The target is a tautomerase enzyme from Pseudoteredinibacter isoporae.

Target sequence: MNKYRVIASVHEGGVWEQRFKALEQAIKNAYGIVDPNASVSVVWQRIPAGQAYLAGEPSTTSTVVPPVPVDIKQEIREQFMHAVCQEWMEITGCSVNEIIVNAMNEDMVAKYMQISQGRLSKSKAKSRFALMFITALLKKWLRGYTSFNINLKS

Starting binder sequence: GVYPFAVPVEVNGEYYIIDFRAESDDEEEIEAALRRAMRRAGVDPDALSDEEIRRIVRRARRWSYRP

Structure prediction before any mutation:
Amino acid sequence: MNKYRVIASVHEGGVWEQRFKALEQAIKNAYGIVDPNASVSVVWQRIPAGQAYLAGEPSTTSTVVPPVPVDIKQEIREQFMHAVCQEWMEITGCSVNEIIVNAMNEDMVAKYMQISQGRLSKSKAKSRFALMFITALLKKWLRGYTSFNINLKS
Amino acid sequence: GVYPFAVPVEVNGEYYIIDFRAESDDEEEIEAALRRAMRRAGVDPDALSDEEIRRIVRRARRWSYRP
Repeated sequence: MNKYRVIASVHEGGVWEQRFKALEQAIKNAYGIVDPNASVSVVWQRIPAGQAYLAGEPSTTSTVVPPVPVDIKQEIREQFMHAVCQEWMEITGCSVNEIIVNAMNEDMVAKYMQISQGRLSKSKAKSRFALMFITALLKKWLRGYTSFNINLKS
Repeated sequence: GVYPFAVPVEVNGEYYIIDFRAESDDEEEIEAALRRAMRRAGVDPDALSDEEIRRIVRRARRWSYRP
């Protein structure tokens, strides 16, 4: 069973807050296209209101990064991204201009998470790492989803 | 911008996912849009070589859904 961590960059106060369980299930279902035995978790990265701009305008665009196996054929990658995009639009009611889907190779996500973990180690990170996990669990209890600090730029 | 992209970028030991839009699917336009988006995000594109930028652009084209 392969595990995939999907990064979803979303706006604070957006429709996703009432629909995140449906979005997670839709992403899990779409993974049947690329890996029928996928175990999927979604890491929600919240953008505070008013901090995202696209082409100099305020933006409500969400960015969804569902990683895929390294050796996947491009047509399967694109079918998968199409499925994720369509389900997201259907569940949130957003337009195609309000979502970006990127299906990067899974080894790049692992590298991304490894770099973040290495920074914690260098910064006297064991107590901060424990606090980060406790904070994530508390956020899950309070908000119903799990989030981590990641370097997603908009 | 008409064409959406997202791509991982590593600069000075920091790893970012940069999302942006370009006016076309041409690699030169994508590169220009990427450099602008990096600067807007406070991520210095001049810290990368031209070859590194071109590799990132090719990834952005392969890995981004264009509906």

All structures and effects described here were predicted by a model, and none was measured in an experiment.

## Candidate 1: p.Trp63Tyr

With p.Trp63Tyr, in the binder's second helix, the predicted effect was negative. Tryptophan had packed against target Arg77, Ala103, Met104, Asn105 and Met108. In a shifted pose, tyrosine hydrogen-bonded to Asn105 but lost the Ala103 packing and a backbone hydrogen bond to Asn102. Its smaller ring probably filled the site less well.

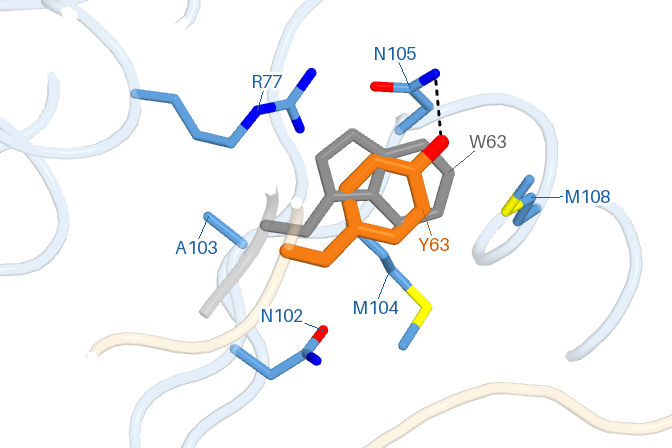
Binder p.Trp63Tyr near target Arg77, Ala103 and Asn105, with the old side chain gray, the new one orange and target residues blue. The close-ups each come from a single predicted structure, whose polar contacts are dashed; a bond that most other predictions lack is treated as absent in the text.

## Candidate 2: p.Arg21Ala

The second-strand substitution p.Arg21Ala was predicted to weaken binding. Arginine had rested on target Leu54 and hydrogen-bonded to the Asn97 backbone. Alanine, short and without a side-chain donor, made no lasting contact, and the pose moved.

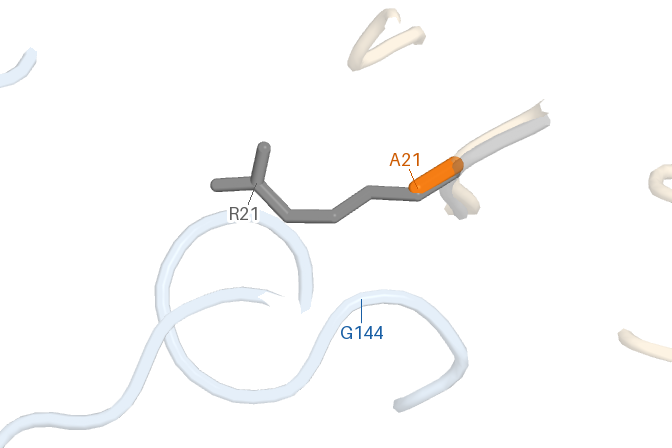
Binder p.Arg21Ala with target Gly144, the old binder overlaid on the new pose.

## Candidate 3: p.Tyr65Glu

In the binder's C-terminal loop, p.Tyr65Glu was strongly disfavored by the calculation. Tyrosine had lain against target Met81, His82, Cys85 and Val101, hydrogen-bonding to His82 and pairing backbones with Val101. Glutamate gave no reliable pose, plausibly because a charge replaced a ring on a largely nonpolar patch.

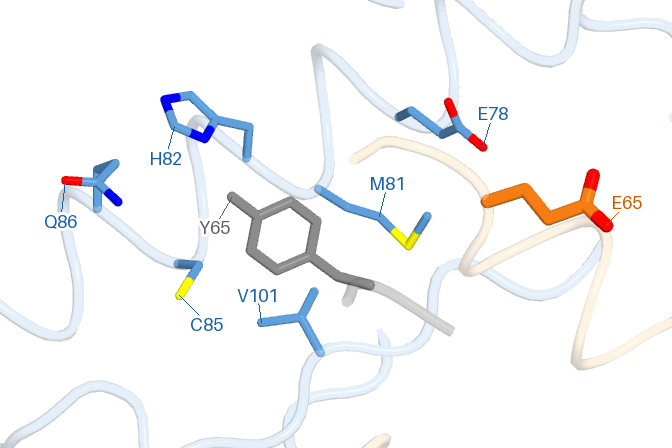
Binder p.Tyr65Glu overlaid on the earlier pose, near target Met81, His82, Cys85 and Val101.

## Candidate 4: p.Arg21His and p.Arg62Tyr

Combining p.Arg21His with the second-helix substitution p.Arg62Tyr made binding less likely, by the model. The arginines had hydrogen-bonded to target Asn97 and Gln74, respectively. The new complex could not be placed confidently, and neither change could be singled out.

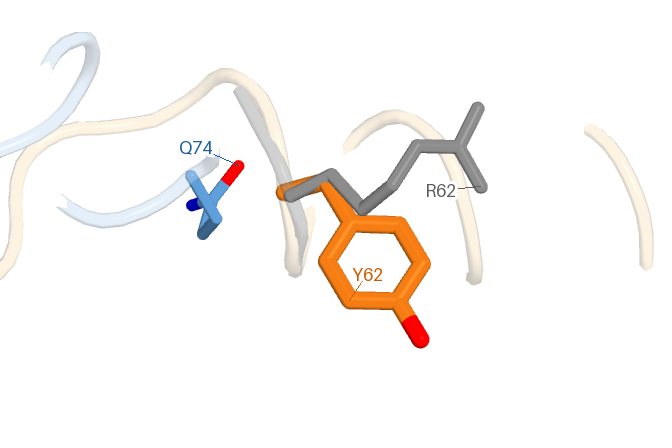
Binder p.Arg62Tyr beside target Gln74.

## Candidate 5: p.Asp19Pro

With p.Asp19Pro, in the second strand, the binder was predicted to bind far worse. Aspartate had hydrogen-bonded to target Thr63, touched Ser154 and paired backbones with Lys153. No dependable pose emerged. Proline lacks a backbone NH and may have distorted the strand.

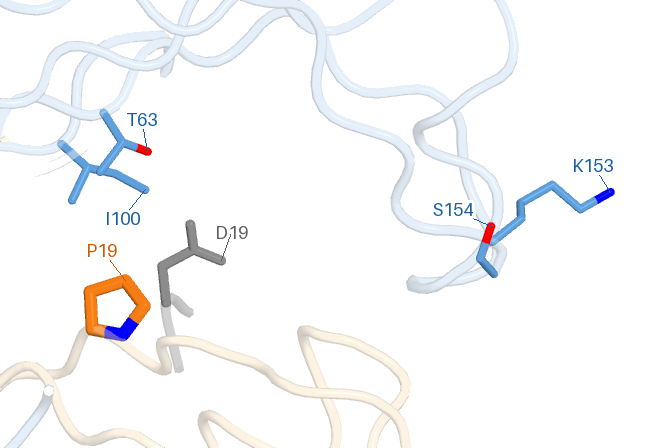
Binder p.Asp19Pro near target Thr63, Lys153 and Ser154.

## Candidate 6: p.Ala6Ser and p.Trp63Ile

The calculation disfavored p.Ala6Ser, in the first strand, together with p.Trp63Ile. Alanine had packed on target Asn102, and isoleucine offered much less surface than tryptophan. Either change could have mattered, and the pose was too uncertain to interpret.

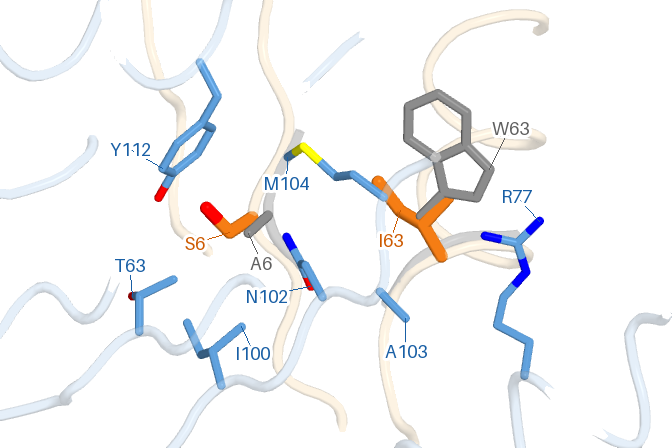
Binder p.Trp63Ile and p.Ala6Ser near target Arg77, Asn102 and Met104.

## Candidate 7: p.Tyr65Arg

For p.Tyr65Arg, the predicted effect was strongly negative. As with glutamate, no trustworthy pose was found. The failure of both charges suggested that the target patch around Met81 and Cys85 preferred an uncharged ring.

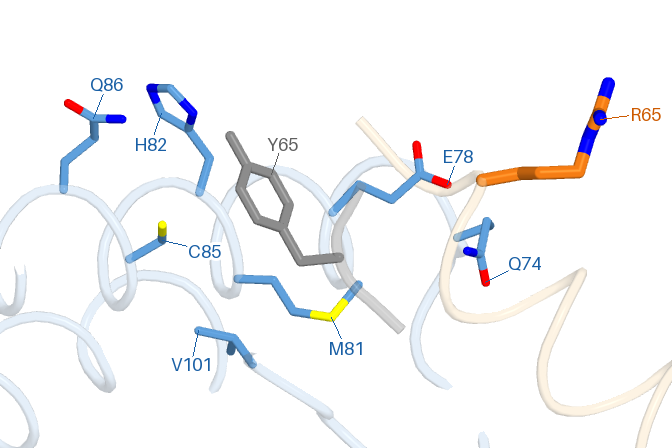
Binder p.Tyr65Arg overlaid on the earlier pose, near target Met81, His82 and Cys85.

## Candidate 8: p.Trp63Phe

The p.Trp63Phe candidate was predicted to bind more weakly. Like tyrosine, phenylalanine lost the packing on target Ala103 and the bond to Asn102, again suggesting too small a ring. Binder Arg62 also came near target Arg77, a potentially repulsive pairing.

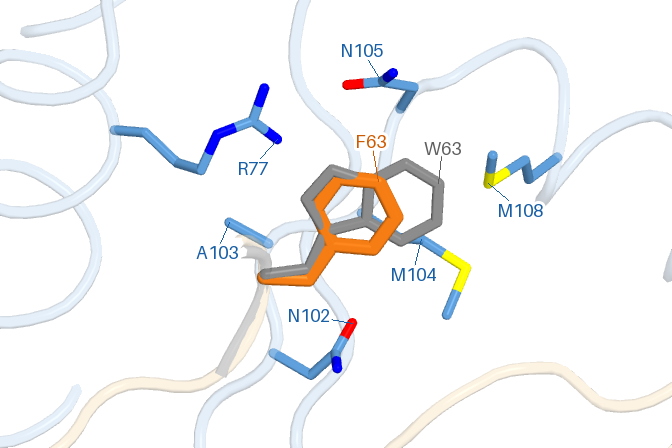
Binder p.Trp63Phe among target Arg77, Ala103, Met104 and Met108.

## Candidate 9: p.Ile17Ala and p.Trp63Tyr

Pairing p.Ile17Ala, in the second strand, with p.Trp63Tyr had a negative predicted effect. Isoleucine had packed on target Met104 and Leu152, and alanine removed most of that bulk. The pose was unreliable, and since p.Trp63Tyr was already disfavored alone, alanine's share remained unclear.

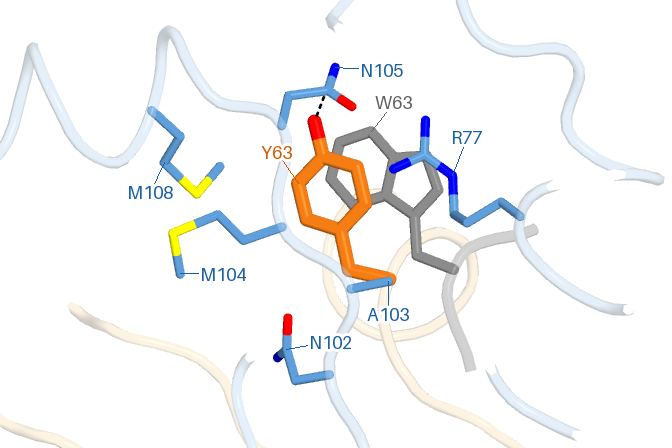
Binder p.Trp63Tyr near target Arg77, Met104 and Asn105.

## Candidate 10: p.Ile17Phe

With p.Ile17Phe, the binder was predicted to bind more tightly. Phenylalanine kept the contact with target Met104 and reached Val65 and Asn102, while giving up Leu152 and the backbone pairing with Asn151 and Lys153. The broader hydrophobic side chain apparently outweighed those losses, as well as binder Trp63's lost bond to target Asn102. This became the working design.

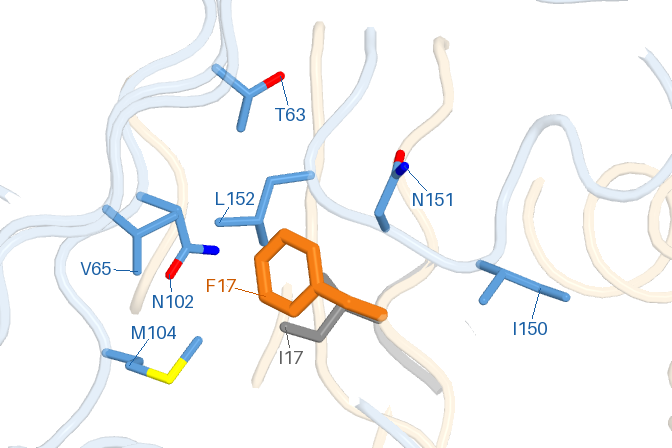
Binder p.Ile17Phe near target Val65, Asn102 and Met104, the old binder overlaid on the new pose.

## Candidate 11: p.Tyr3Lys and p.Tyr15Phe

Together, p.Tyr3Lys in the first strand and p.Tyr15Phe in the second were favored by the calculation. Neither tyrosine had held a stable target contact in the working design, and Lys3 made none either. In a shifted pose, Phe15 packed on target Tyr112 and Ile115, and binder Asp19 met target Ile100. Losing the hydroxyl may have suited that hydrophobic helix face, but the substitutions were never separated. Both were carried forward.

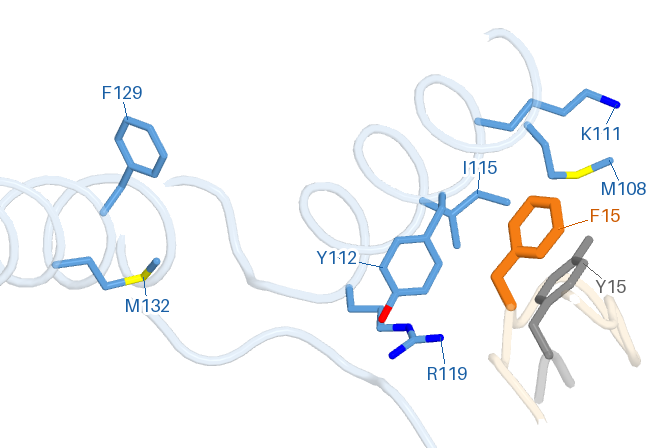
Binder p.Tyr15Phe near target Met108, Tyr112 and Ile115.

## Candidate 12: p.Phe17Leu

The predicted effect of p.Phe17Leu was essentially neutral. Phenylalanine had by now packed on target Thr63, Val65, Asn102 and Met104, whereas leucine only grazed Thr63, Val65, Met104 and Tyr112. The contacts did not explain why this cost so little. Phe17 stayed.

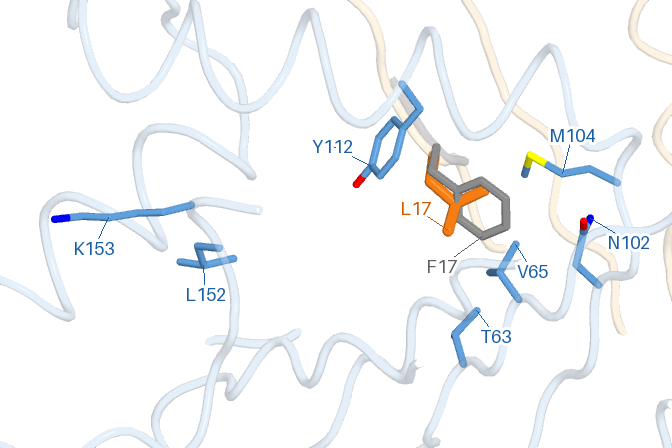
Binder p.Phe17Leu near target Thr63, Val65 and Met104.

## Candidate 13: p.Tyr65Arg

Introduced into the updated working design, p.Tyr65Arg made binding much less likely, by the model. Again there was no credible pose, so the gains elsewhere seemed unable to replace tyrosine's fit against target Met81, His82, Cys85 and Val101.

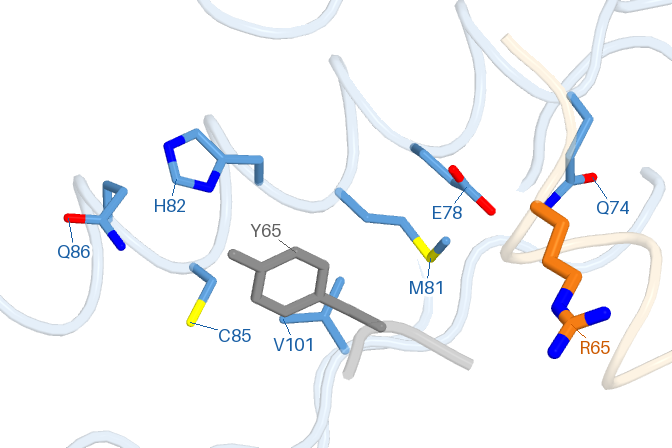
Binder p.Tyr65Arg overlaid on the earlier pose, near target Met81, His82 and Val101.

## Candidate 14: p.Trp63Thr

The calculation heavily disfavored p.Trp63Thr. The pose shifted, and threonine hydrogen-bonded to target Asn102 but lost the packing on Arg77, Asn105 and Met108. Binder Arg62 also approached target Arg77. New polar contacts appeared to be a poor exchange for the broad indole ring.

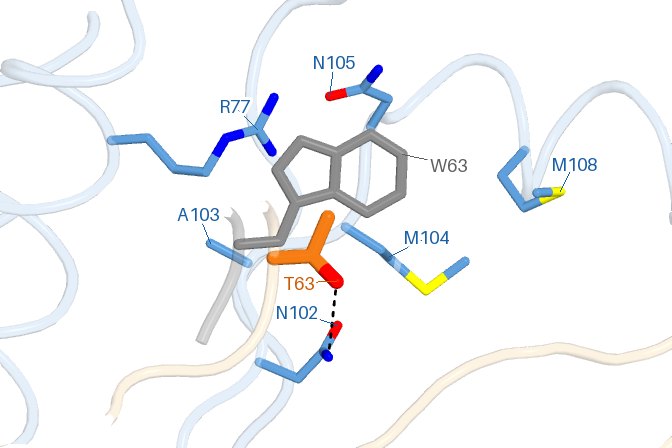
Binder p.Trp63Thr near target Arg77, Asn102 and Met108.

## Candidate 15: p.Phe17His and p.Ser64Phe

With p.Phe17His and the loop substitution p.Ser64Phe, predicted binding was much weaker. The more polar histidine lost phenylalanine's packing and merely brushed target Tyr112. Phe64 packed on target Ile100 and Asn102, where serine had made only glancing contact with the target, but the pose moved and binder Ala6 left Asn102. Either substitution could have been responsible.

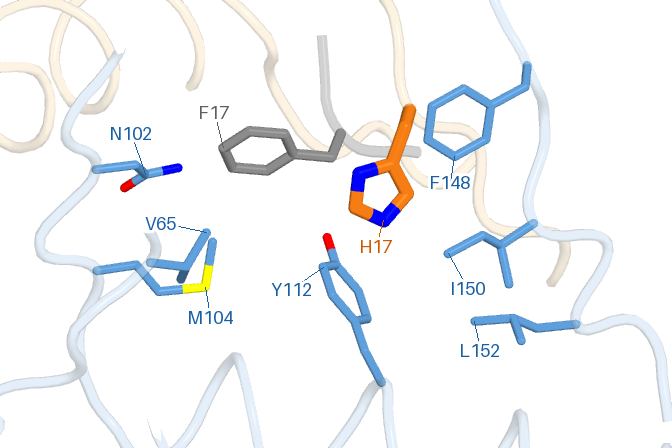
Binder p.Phe17His near target Val65, Met104 and Tyr112.

## Candidate 16: p.Trp63Phe

On this working design, p.Trp63Phe had a strongly negative predicted effect. Phenylalanine touched the same target residues as tryptophan, so the contacts did not readily explain a drop this large. Reduced ring area may have contributed, as may binder Arg62 again approaching target Arg77.

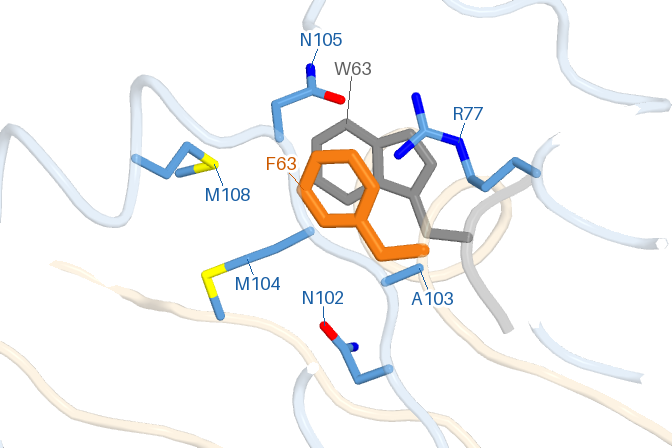
Binder p.Trp63Phe among target Arg77, Ala103, Met104 and Met108.

## Candidate 17: p.Ala6Glu

The p.Ala6Glu candidate was predicted to bind far worse. Glutamate retained the backbone hydrogen bond to target Asn102 but not alanine's packing there. The pose shifted, and binder Phe17 also lost Asn102, suggesting little room for a long, charged side chain.

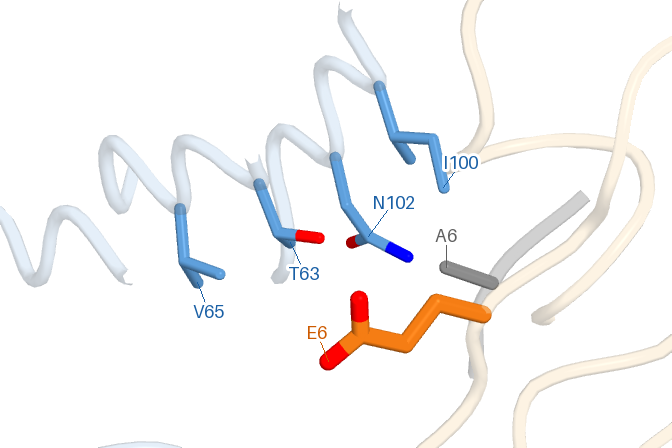
Binder p.Ala6Glu near target Thr63, Val65, Ile100 and Asn102.

## Candidate 18: p.Ile18Val and p.Arg62Tyr

By the model, p.Ile18Val in the second strand plus p.Arg62Tyr made binding less likely. Position 18 had no persistent target contact before or after. Tyr62 kept the backbone bond to target Gln74 and added packing there, but in the altered pose binder Ala6 and Asp19 lost their packing on target Asn102 and Ile100, respectively. The cost could not be assigned to either substitution.

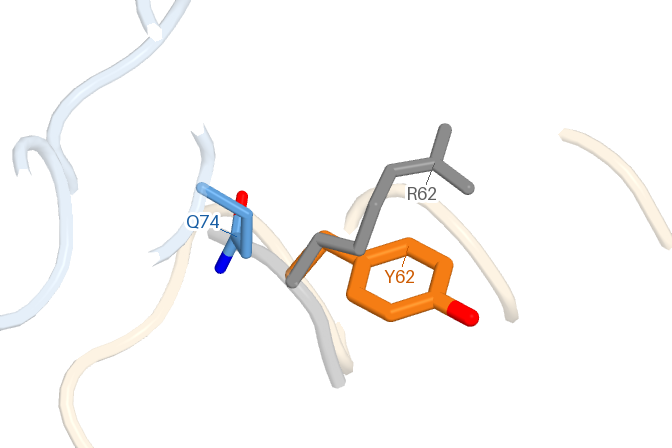
Binder p.Arg62Tyr beside target Gln74.

## Candidate 19: p.Asp19Arg

With p.Asp19Arg, the binder was predicted to bind better. Arginine preserved the hydrogen bond to target Thr63, packed on it instead of Ile100, and bonded to the Tyr53 backbone. Its length and donor groups probably let it reach a loop that aspartate could not. It joined the working design.

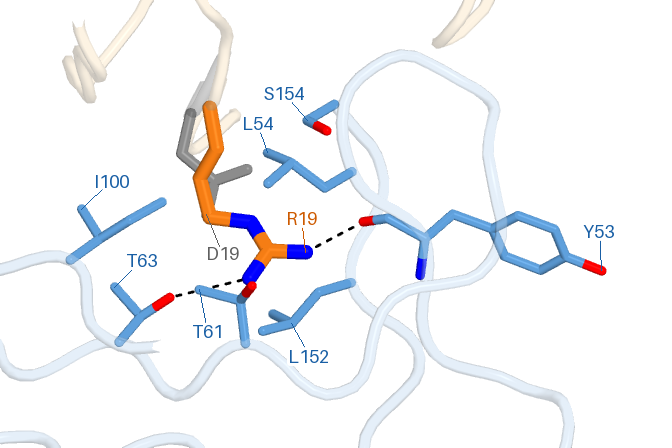
Binder p.Asp19Arg near target Tyr53, Thr63 and Ile100.

## The final design and the target's preferences

Candidate 19 was the best overall, carrying p.Tyr3Lys, p.Tyr15Phe, p.Ile17Phe and p.Asp19Arg. It had a confidently modelled interface and was predicted to bind far better than the starting binder.

Final sequence: GVKPFAVPVEVNGEFYFIRFRAESDDEEEIEAALRRAMRRAGVDPDALSDEEIRRIVRRARRWSYRP

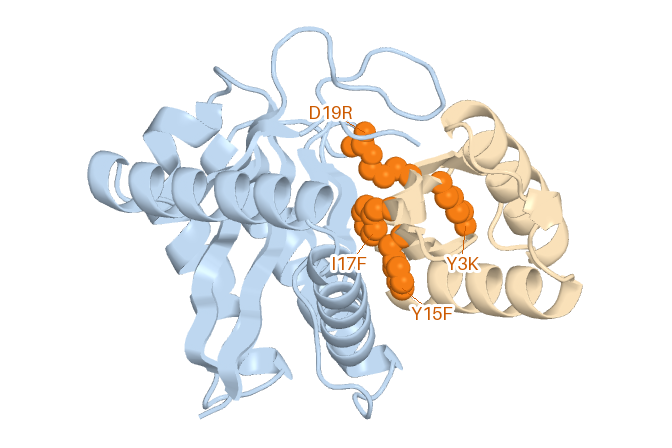
The final complex, with the target pale blue, the binder pale orange and side chains differing from the start as orange spheres.

The predictions favored two aromatic anchors on the binder: Trp63, spanning target Arg77, Met104 and Met108, and Tyr65, against Met81, His82 and Cys85. Both also paired backbones with the target, at Ala103 and Val101 respectively.

Along the binder's second strand, they favored a sizeable hydrophobic residue at 17, either phenylalanine or leucine, near target Val65 and Met104. Phenylalanine at 15 suited the target's Tyr112 and Ile115 face, though it was tested only alongside Lys3. Arginines at 19 and 21 supplied long hydrogen-bond donors for the target backbone at Tyr53 and Asn97, and a small alanine at binder position 6 fitted against target Asn102.

On the binder, the calculations argued against a smaller side chain at 63, either charge at 65, proline at 19, alanine at 21 and glutamate at 6.